The target was a flavin reductase family protein from Paenarthrobacter. Its binding site combined hydrophobic strand residues with serine-rich loops and arginine-bearing helices.

Target sequence: MTILIDRPAVLNASSLRRAMGRIPTSVAVVTGHGPEGPVGMTVGSLSTVSLDPPLVTFFAMKESRSFAALRNLDRICINVLDEDHADVCFAFASSSGPKFAVGDWDMDGAGAPVLNTASISMECTVDSVYEAGDHYGLMARLTDLQTADTRPMVFYRGLISRLHPSTGRHAKTNRFDWWAH

The starting minibinder, 73 residues long: MSYEWYYVQLYDENGDEVDDILPFRVNEDGLVDYYLPFGSYHDLHTDDKISLDELYDKAKKAFPDYKVVFKKE

This is the structural model for those sequences.
């Protein structure tokens, strides 16, 4: 009798994480005014969804208390970090220390704290929260948008990183080889 | 704020290092206040301060077929 015990190398936790970590993402801090003061969390899963209506989404683990605080708010801000925001990233990624003491926050807005130096700040209403396996997804509807001419922070293979200086600046070519710098 | 950076190194059943970058940091009190969650791809947040022993138990639960070693950066 032959018993085939096969652990698929592709689908174990380590191989999945290594594979999926090769998808580069932006990094954002999602903020809001909670009943006991301002709240926020760093996310690495922000994605565009729709232009009409204007929708974006991000995911959080179902166990996240920071997400639980945000999901019950009417309004949030999604603050996309630039390449120089490592301090803000980890202030809102960690459980230690005063979060809003790091970064240049406009706390006086009616909707949510806004990072004045964000590459993109997206003031939003919470449209819905949906189940996504071991995560929740939050669909946010944009009500206001500001951008800055800064280069974004990148999350890649478990580490924060920068875009190459030439990325997005190779102007004046209409051919596929414009990627070459 | 004072903290030190570490990472979780996984070793497969052949004793080879797994190329999976799992950073964490330890605060002044010796507690882990940030780690890259093992149950996701792009979550960058930690709600709790946990001990090194608690982090080890989480890693063994997430990666039961791997040897788990903490290394300093």
């Amino acid at each position: 009798m032959t018993i085939l015990i096969d652990r698929p190398a592709v689908l174990n936790a380590s191989s999945l994480r290594r594979a999926m970590g090769r998808i580069p993402t932006s990094v954002a801090v999602v903020t809001g005014h909670g009943p006991e003061g301002p709240v926020g969390m760093t996310v690495g899963s922000l994605s565009t969804v729709s232009l009409d209506p204007p929708l974006v989404t991000f995911f959080a683990m179902k166990e996240s208390r920071s997400f639980a605080a945000l999901r019950n708010l009417d309004r949030i801000c999604i603050n996309v970090l630039d390449e120089d925001h490592a301090d803000v990233c980890f202030a809102f990624a960690s459980s230690s220390g005063p979060k809003f003491a790091v970064g240049d926050w406009d706390m006086d807005g009616a909707g949510a704290p806004v990072l004045n130096t964000a590459s993109i700040s997206m003031e939003c209403t919470v449209d819905s929260v949906y189940e996504a396996g071991d995560h929740y997804g939050l669909m946010a509807r944009l009500t206001d948008l500001q951008t800055a001419d800064t280069r974004p922070m990148v999350f890649y293979r478990g580490l924060i990183s920068r875009l190459h200086p030439s990325t997005g600046r190779h102007a004046k070519t209409n051919r596929f080889d414009w990627w070459a710098h | 704020m004072s903290y030190e950076w570490y990472y979780v190194q996984l070793y497969d059943e052949n004793g080879d290092e797994v190329d999976d970058i799992l950073p964490f940091r330890v605060n002044e009190d010796g507690l882990v206040d940030y780690y890259l969650p093992f149950g996701s791809y792009h979550d960058l947040h930690t709600d709790d301060k946990i001990s090194l022993d608690e982090l080890y138990d989480k890693a063994k639960k997430a990666f039961p077929d791997y040897k788990v070693v903490f290394k300093k950066e």

All structures and effects on binding described here were computed, not measured. Each mutant was built on and compared with the template, the best design up to that point.

## Mutant 1: N27H

Binder N27, in the second strand, grazed target S96. When N27H was introduced, predicted binding weakened greatly, and the mutant was discarded. The histidine found no stable partner, and binder R25 and D33 lost hydrogen bonds to target S94 and S95, respectively. Disturbed pairing with this serine loop may have outweighed the new contacts elsewhere.

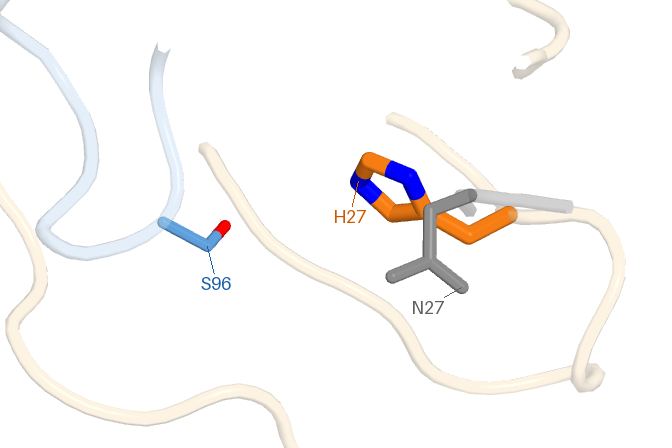
N27H beside target S96, with the old side chain gray, the new one orange and the target blue. These views use one predicted model apiece and draw its polar contacts as dashes; the text goes by what most predictions agree on, which may be fewer bonds.

## Mutant 2: G39N

Binder loop residue G39 lightly touched target D134 and H135. Evaluated computationally, G39N helped binding and entered the template. The asparagine also reached target M61 and E63, though too faintly to explain the gain clearly.

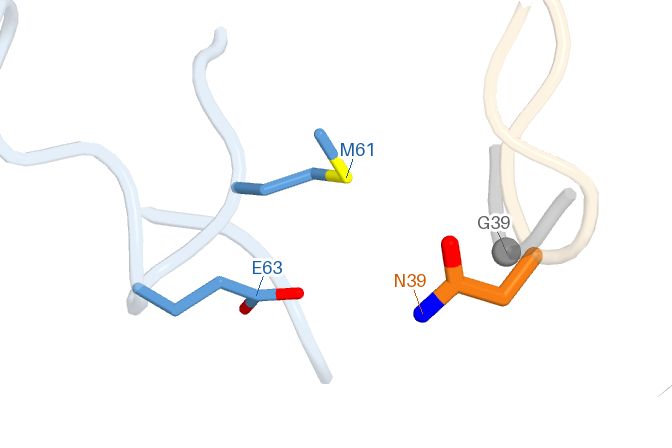
G39N with target M61 and E63.

## Mutant 3: Y3D+H45L+T46Q

In the binder's loops, Y3 brushed target S96, H45 lay against target M41 and hydrogen-bonded to target S66, and T46 paired backbones with target A93 and S95. According to the prediction, this combination held the target far less well, so the template stayed. Binder D3 had no lasting contact, Q46 preserved the pairing, and L45 packed against target M41 and A93. Leucine's side chain cannot hydrogen-bond, which may have contributed.

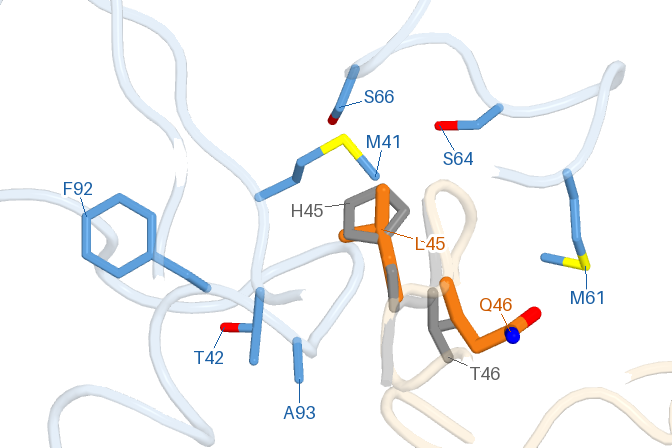
H45L+T46Q near target M41, S66 and A93.

## Mutant 4: D43E

Binder loop residue D43 rested on target M61 and hydrogen-bonded to target H135. Taken alone, D43E was expected to bind less tightly than the template and was dropped. Glutamate kept the packing but lost the hydrogen bond, suggesting that its extra methylene misplaced the carboxylate.

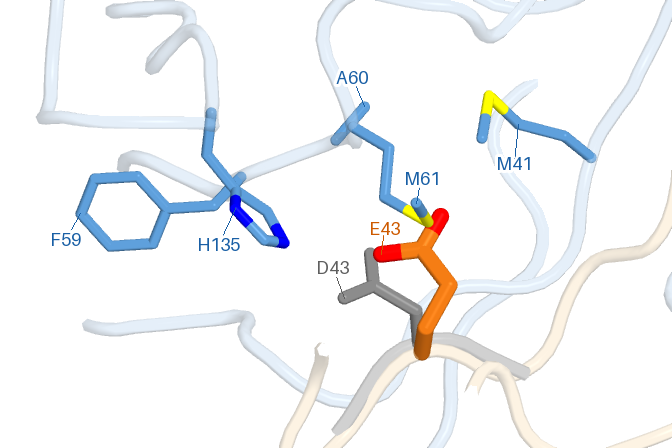
D43E near target M61 and H135.

## Mutant 5: L36I

Binder loop residue L36 sat against target F155 and G158. With L36I, predicted affinity stayed about the same, and leucine was retained. Isoleucine met the same two residues, so this patch apparently tolerated a differently branched hydrophobe of equal size.

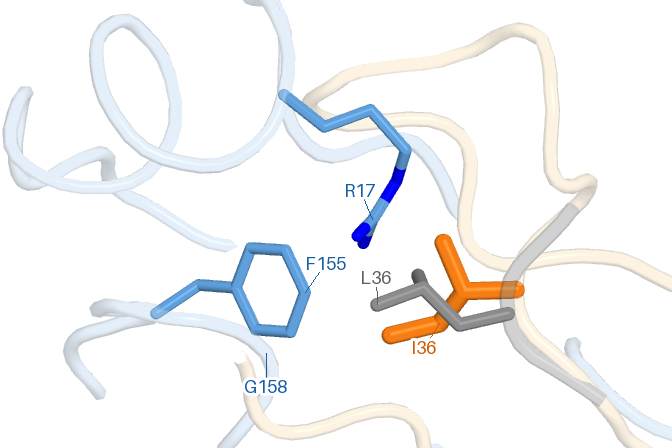
L36I with target R17, F155 and G158.

## Mutant 6: L10I+F38L+K49R

Binder L10, in the first strand, and loop residue F38 skimmed target S14 and R17, respectively. Binder K49, also in a loop, packed against target S95 and S96, bonding to the former through its backbone. For this mutant, modelled binding was looser, and the template stood. Binder I10 had no steady partner, L38 remained marginal, and R49 lost the hydrogen bond and most of the packing. A poorer grip on the serine loop was one plausible cause.

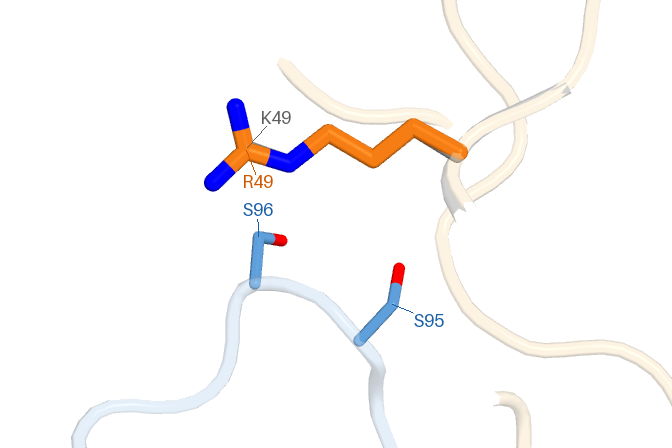
K49R with target S95 and S96.

## Mutant 7: D19E+D20P+S40E

Binder loop residues D19 and D20 formed salt bridges with target arginines, including R157 and R17, while the backbone of binder S40 bonded to target R17. When the three mutations were introduced, predicted binding weakened, and none was kept. Binder E19 still bridged to target R157 and binder E40 packed against target M61 and H135, but both links to target R17 disappeared. Proline, uncharged and rigid, may also have distorted its loop, since binder V18 and I21 lost their packing.

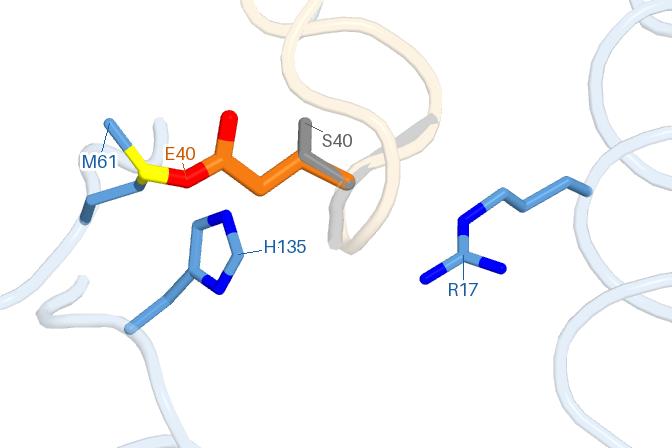
S40E with target R17, M61 and H135.

## Mutant 8: Y34F+H45N+K49A

Binder Y34, in the third strand, covered target F90, A93 and S94. Binder H45 contacted target M41 and S66, and binder K49 lay along the serine loop. On evaluation, the combination helped predicted binding and became the template. Binder F34 kept the ring's contacts, N45 still hydrogen-bonded to target S66, and A49 retained only the backbone bond to target S95. Smaller side chains apparently sufficed, although no single mutation could be credited.

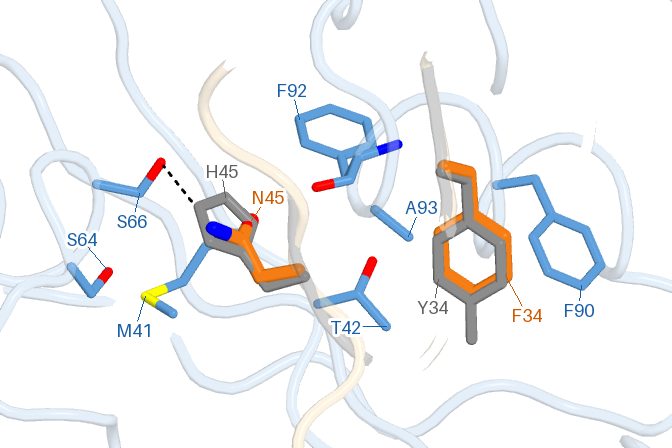
Y34F+H45N near target M41, S66, F90 and A93.

## Mutant 9: L36F+L44A+D47F

Binder L36 touched target F155 and G158. Further along that loop, L44 nestled against target V27, T42 and F155, and binder D47 hydrogen-bonded to target R65 and S66. The prediction made this mutant far worse at holding the target, and it was rejected. No reliable bound arrangement emerged, so lost hydrophobic bulk and lost hydrogen bonds remained conjectural causes.

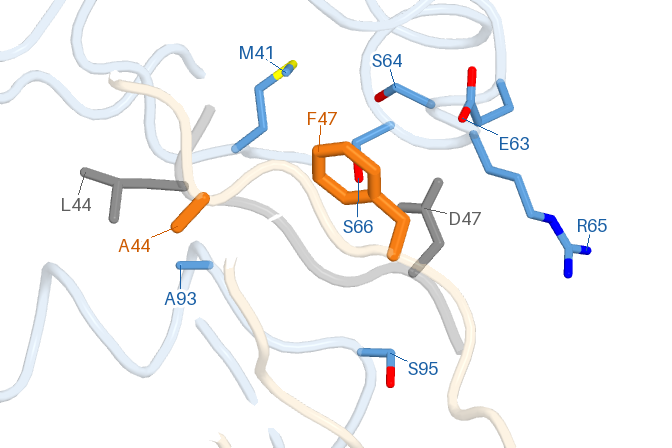
L44A+D47F with target M41, R65, S66 and A93.

## Mutant 10: I21V+H42L+F63Y

Binder loop residues I21 and F63 touched target L159 and S14, respectively. Binder H42 fitted against target T25, G44 and F155 and bonded to the backbone of target I23. This variant was expected to bind less tightly and was set aside. Binder V21 and Y63 kept their partners, whereas L42 shifted its packing to target S45 and lost the bond to target I23. That pocket probably preferred a ring able to hydrogen-bond.

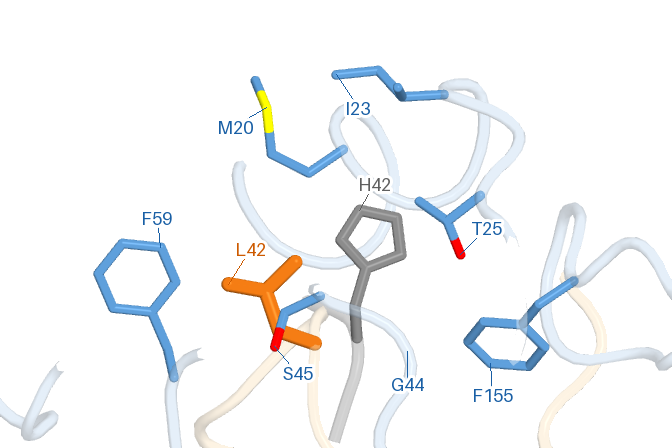
H42L near target I23, T25, G44, S45 and F155.

## Mutant 11: D20E+L44K+D47F

Binder D20 formed a salt bridge with target R17, while binder L44 occupied the hydrophobic patch at target V27 and binder D47 engaged target R65 and S66. With these mutations, predicted affinity fell sharply, leaving the template unchanged. The binder could not be placed with confidence. Burying a lysine charge or removing the aspartate's hydrogen bonds could each have been costly.

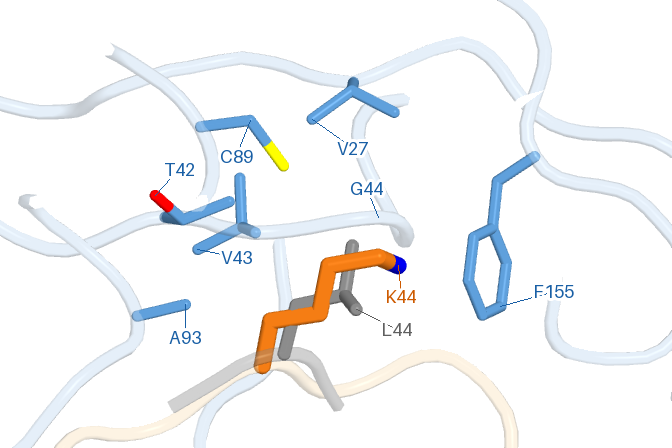
L44K with target V27, T42, C89 and F155.

## Mutant 12: D33Y+T46I+D47K

Binder D33, in the third strand, hydrogen-bonded to target S95 and S96. Binder T46 paired with the same stretch, and binder D47 adjoined target R65. Here modelled binding was much looser, and the mutant was discarded. Its position on the target was uncertain, but a lysine beside target R65 might have replaced attraction with repulsion.

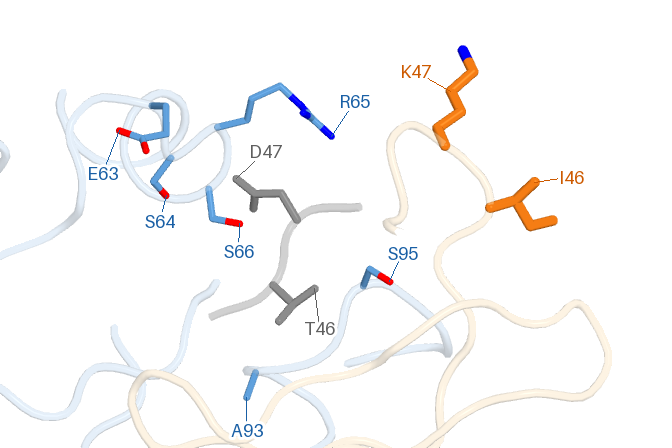
T46I+D47K, overlaid on the template's pose, with target R65, S66, A93 and S95.

## Mutant 13: L22Q+Y41F+A49R

In the binder's loops, L22 touched target R17, Y41 lay across target L16, R17 and M20, and A49 bonded to target S95. When the mutations were introduced, computed binding weakened, so the template remained. Binder F41 kept its packing, while Q22 and R49 hydrogen-bonded to target R17 and S95, respectively. Binder D20 switched its salt bridge from target R17 to R157. These contacts offered no clear explanation.

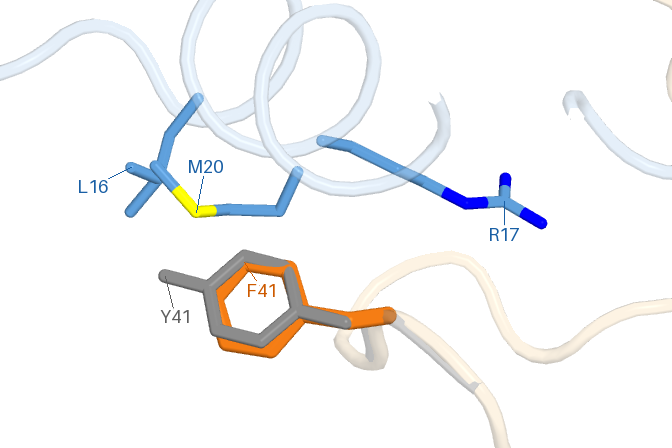
Y41F with target L16, R17 and M20.

## Mutant 14: D19K+H42Y+L44T

Binder D19 paired with target R157, and binder H42 and L44 both leaned on target F155. In the computed evaluation, this combination hurt binding badly and was not kept. Binder K19 lost the salt bridge, and Y42 lost the hydrogen bonds to target I23 and G44. Binder T44 bonded to the backbone of target T42 but no longer reached target V27. Charge reversal and poorer pocket fit probably both mattered.

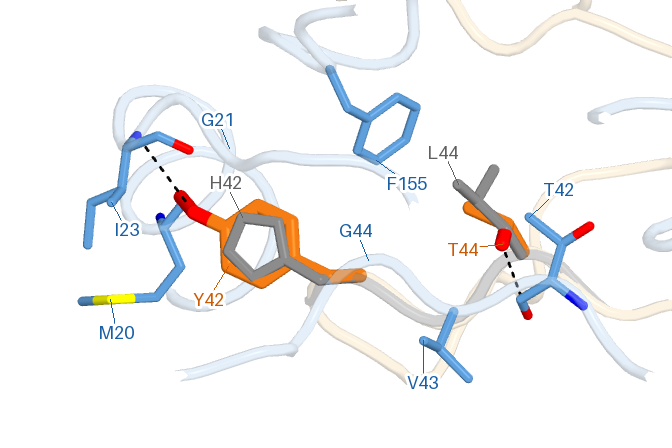
H42Y+L44T near target I23, T42, G44 and F155.

## Mutant 15: L44M+T46N+F63Y

Binder L44 contacted target V27, T42 and F155, binder T46 paired with target A93 and S95, and binder F63 touched target S14. According to the prediction, this mutant held the target better, and it became the template. Binder M44 exchanged target V27 for C89. Binder N46 kept the pairing, added a hydrogen bond to target A93 and packed against target S94, while binder Y63 bonded to target R17. Flexible hydrophobic packing and extra hydrogen bonds plausibly helped, but their contributions could not be separated.

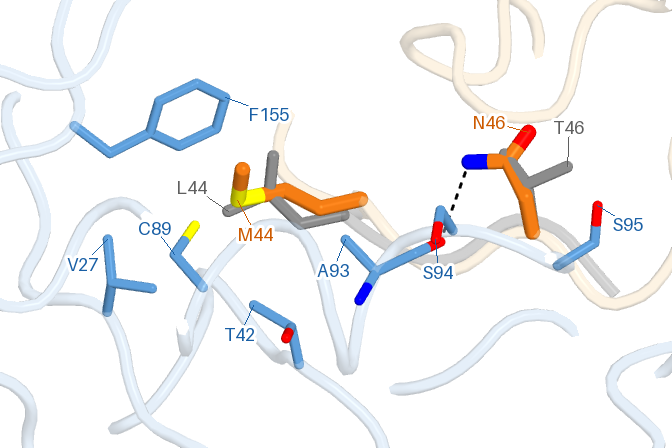
L44M+T46N near target C89, A93, S94 and F155.

## The resulting design

The best design carried Y34F+G39N+L44M+H45N+T46N+K49A+F63Y. It had a confidently modelled interface and was predicted to bind far better than the starting minibinder.

Its sequence: MSYEWYYVQLYDENGDEVDDILPFRVNEDGLVDFYLPFNSYHDMNNDDAISLDELYDKAKKAYPDYKVVFKKE

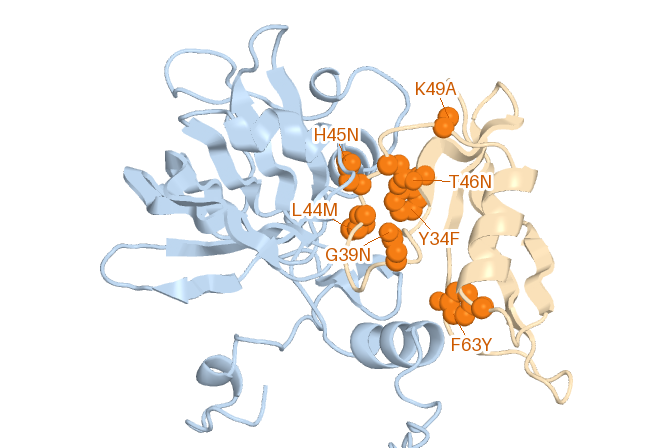
The whole final complex, with the target pale blue, the binder pale orange and the mutated side chains as orange spheres.

The predictions favored an interface centered on binder loop positions 41 to 47: tyrosine at 41, histidine at 42, a short acid at 43, a sizeable hydrophobe such as methionine at 44, compact polar residues at 45 and 46, and aspartate at 47. Around this core, they favored nonpolar side chains at binder positions 34 and 36, acids at 19 and 20 facing the target's arginines, and binder N27, D33 and a small residue at 49 along the serine loop.

The clearest mutations to avoid were N27H and D43E, each tested alone. Combined mutants argued more tentatively against replacing binder H42 or D47, placing a small or charged residue at 44, or putting arginine at 49.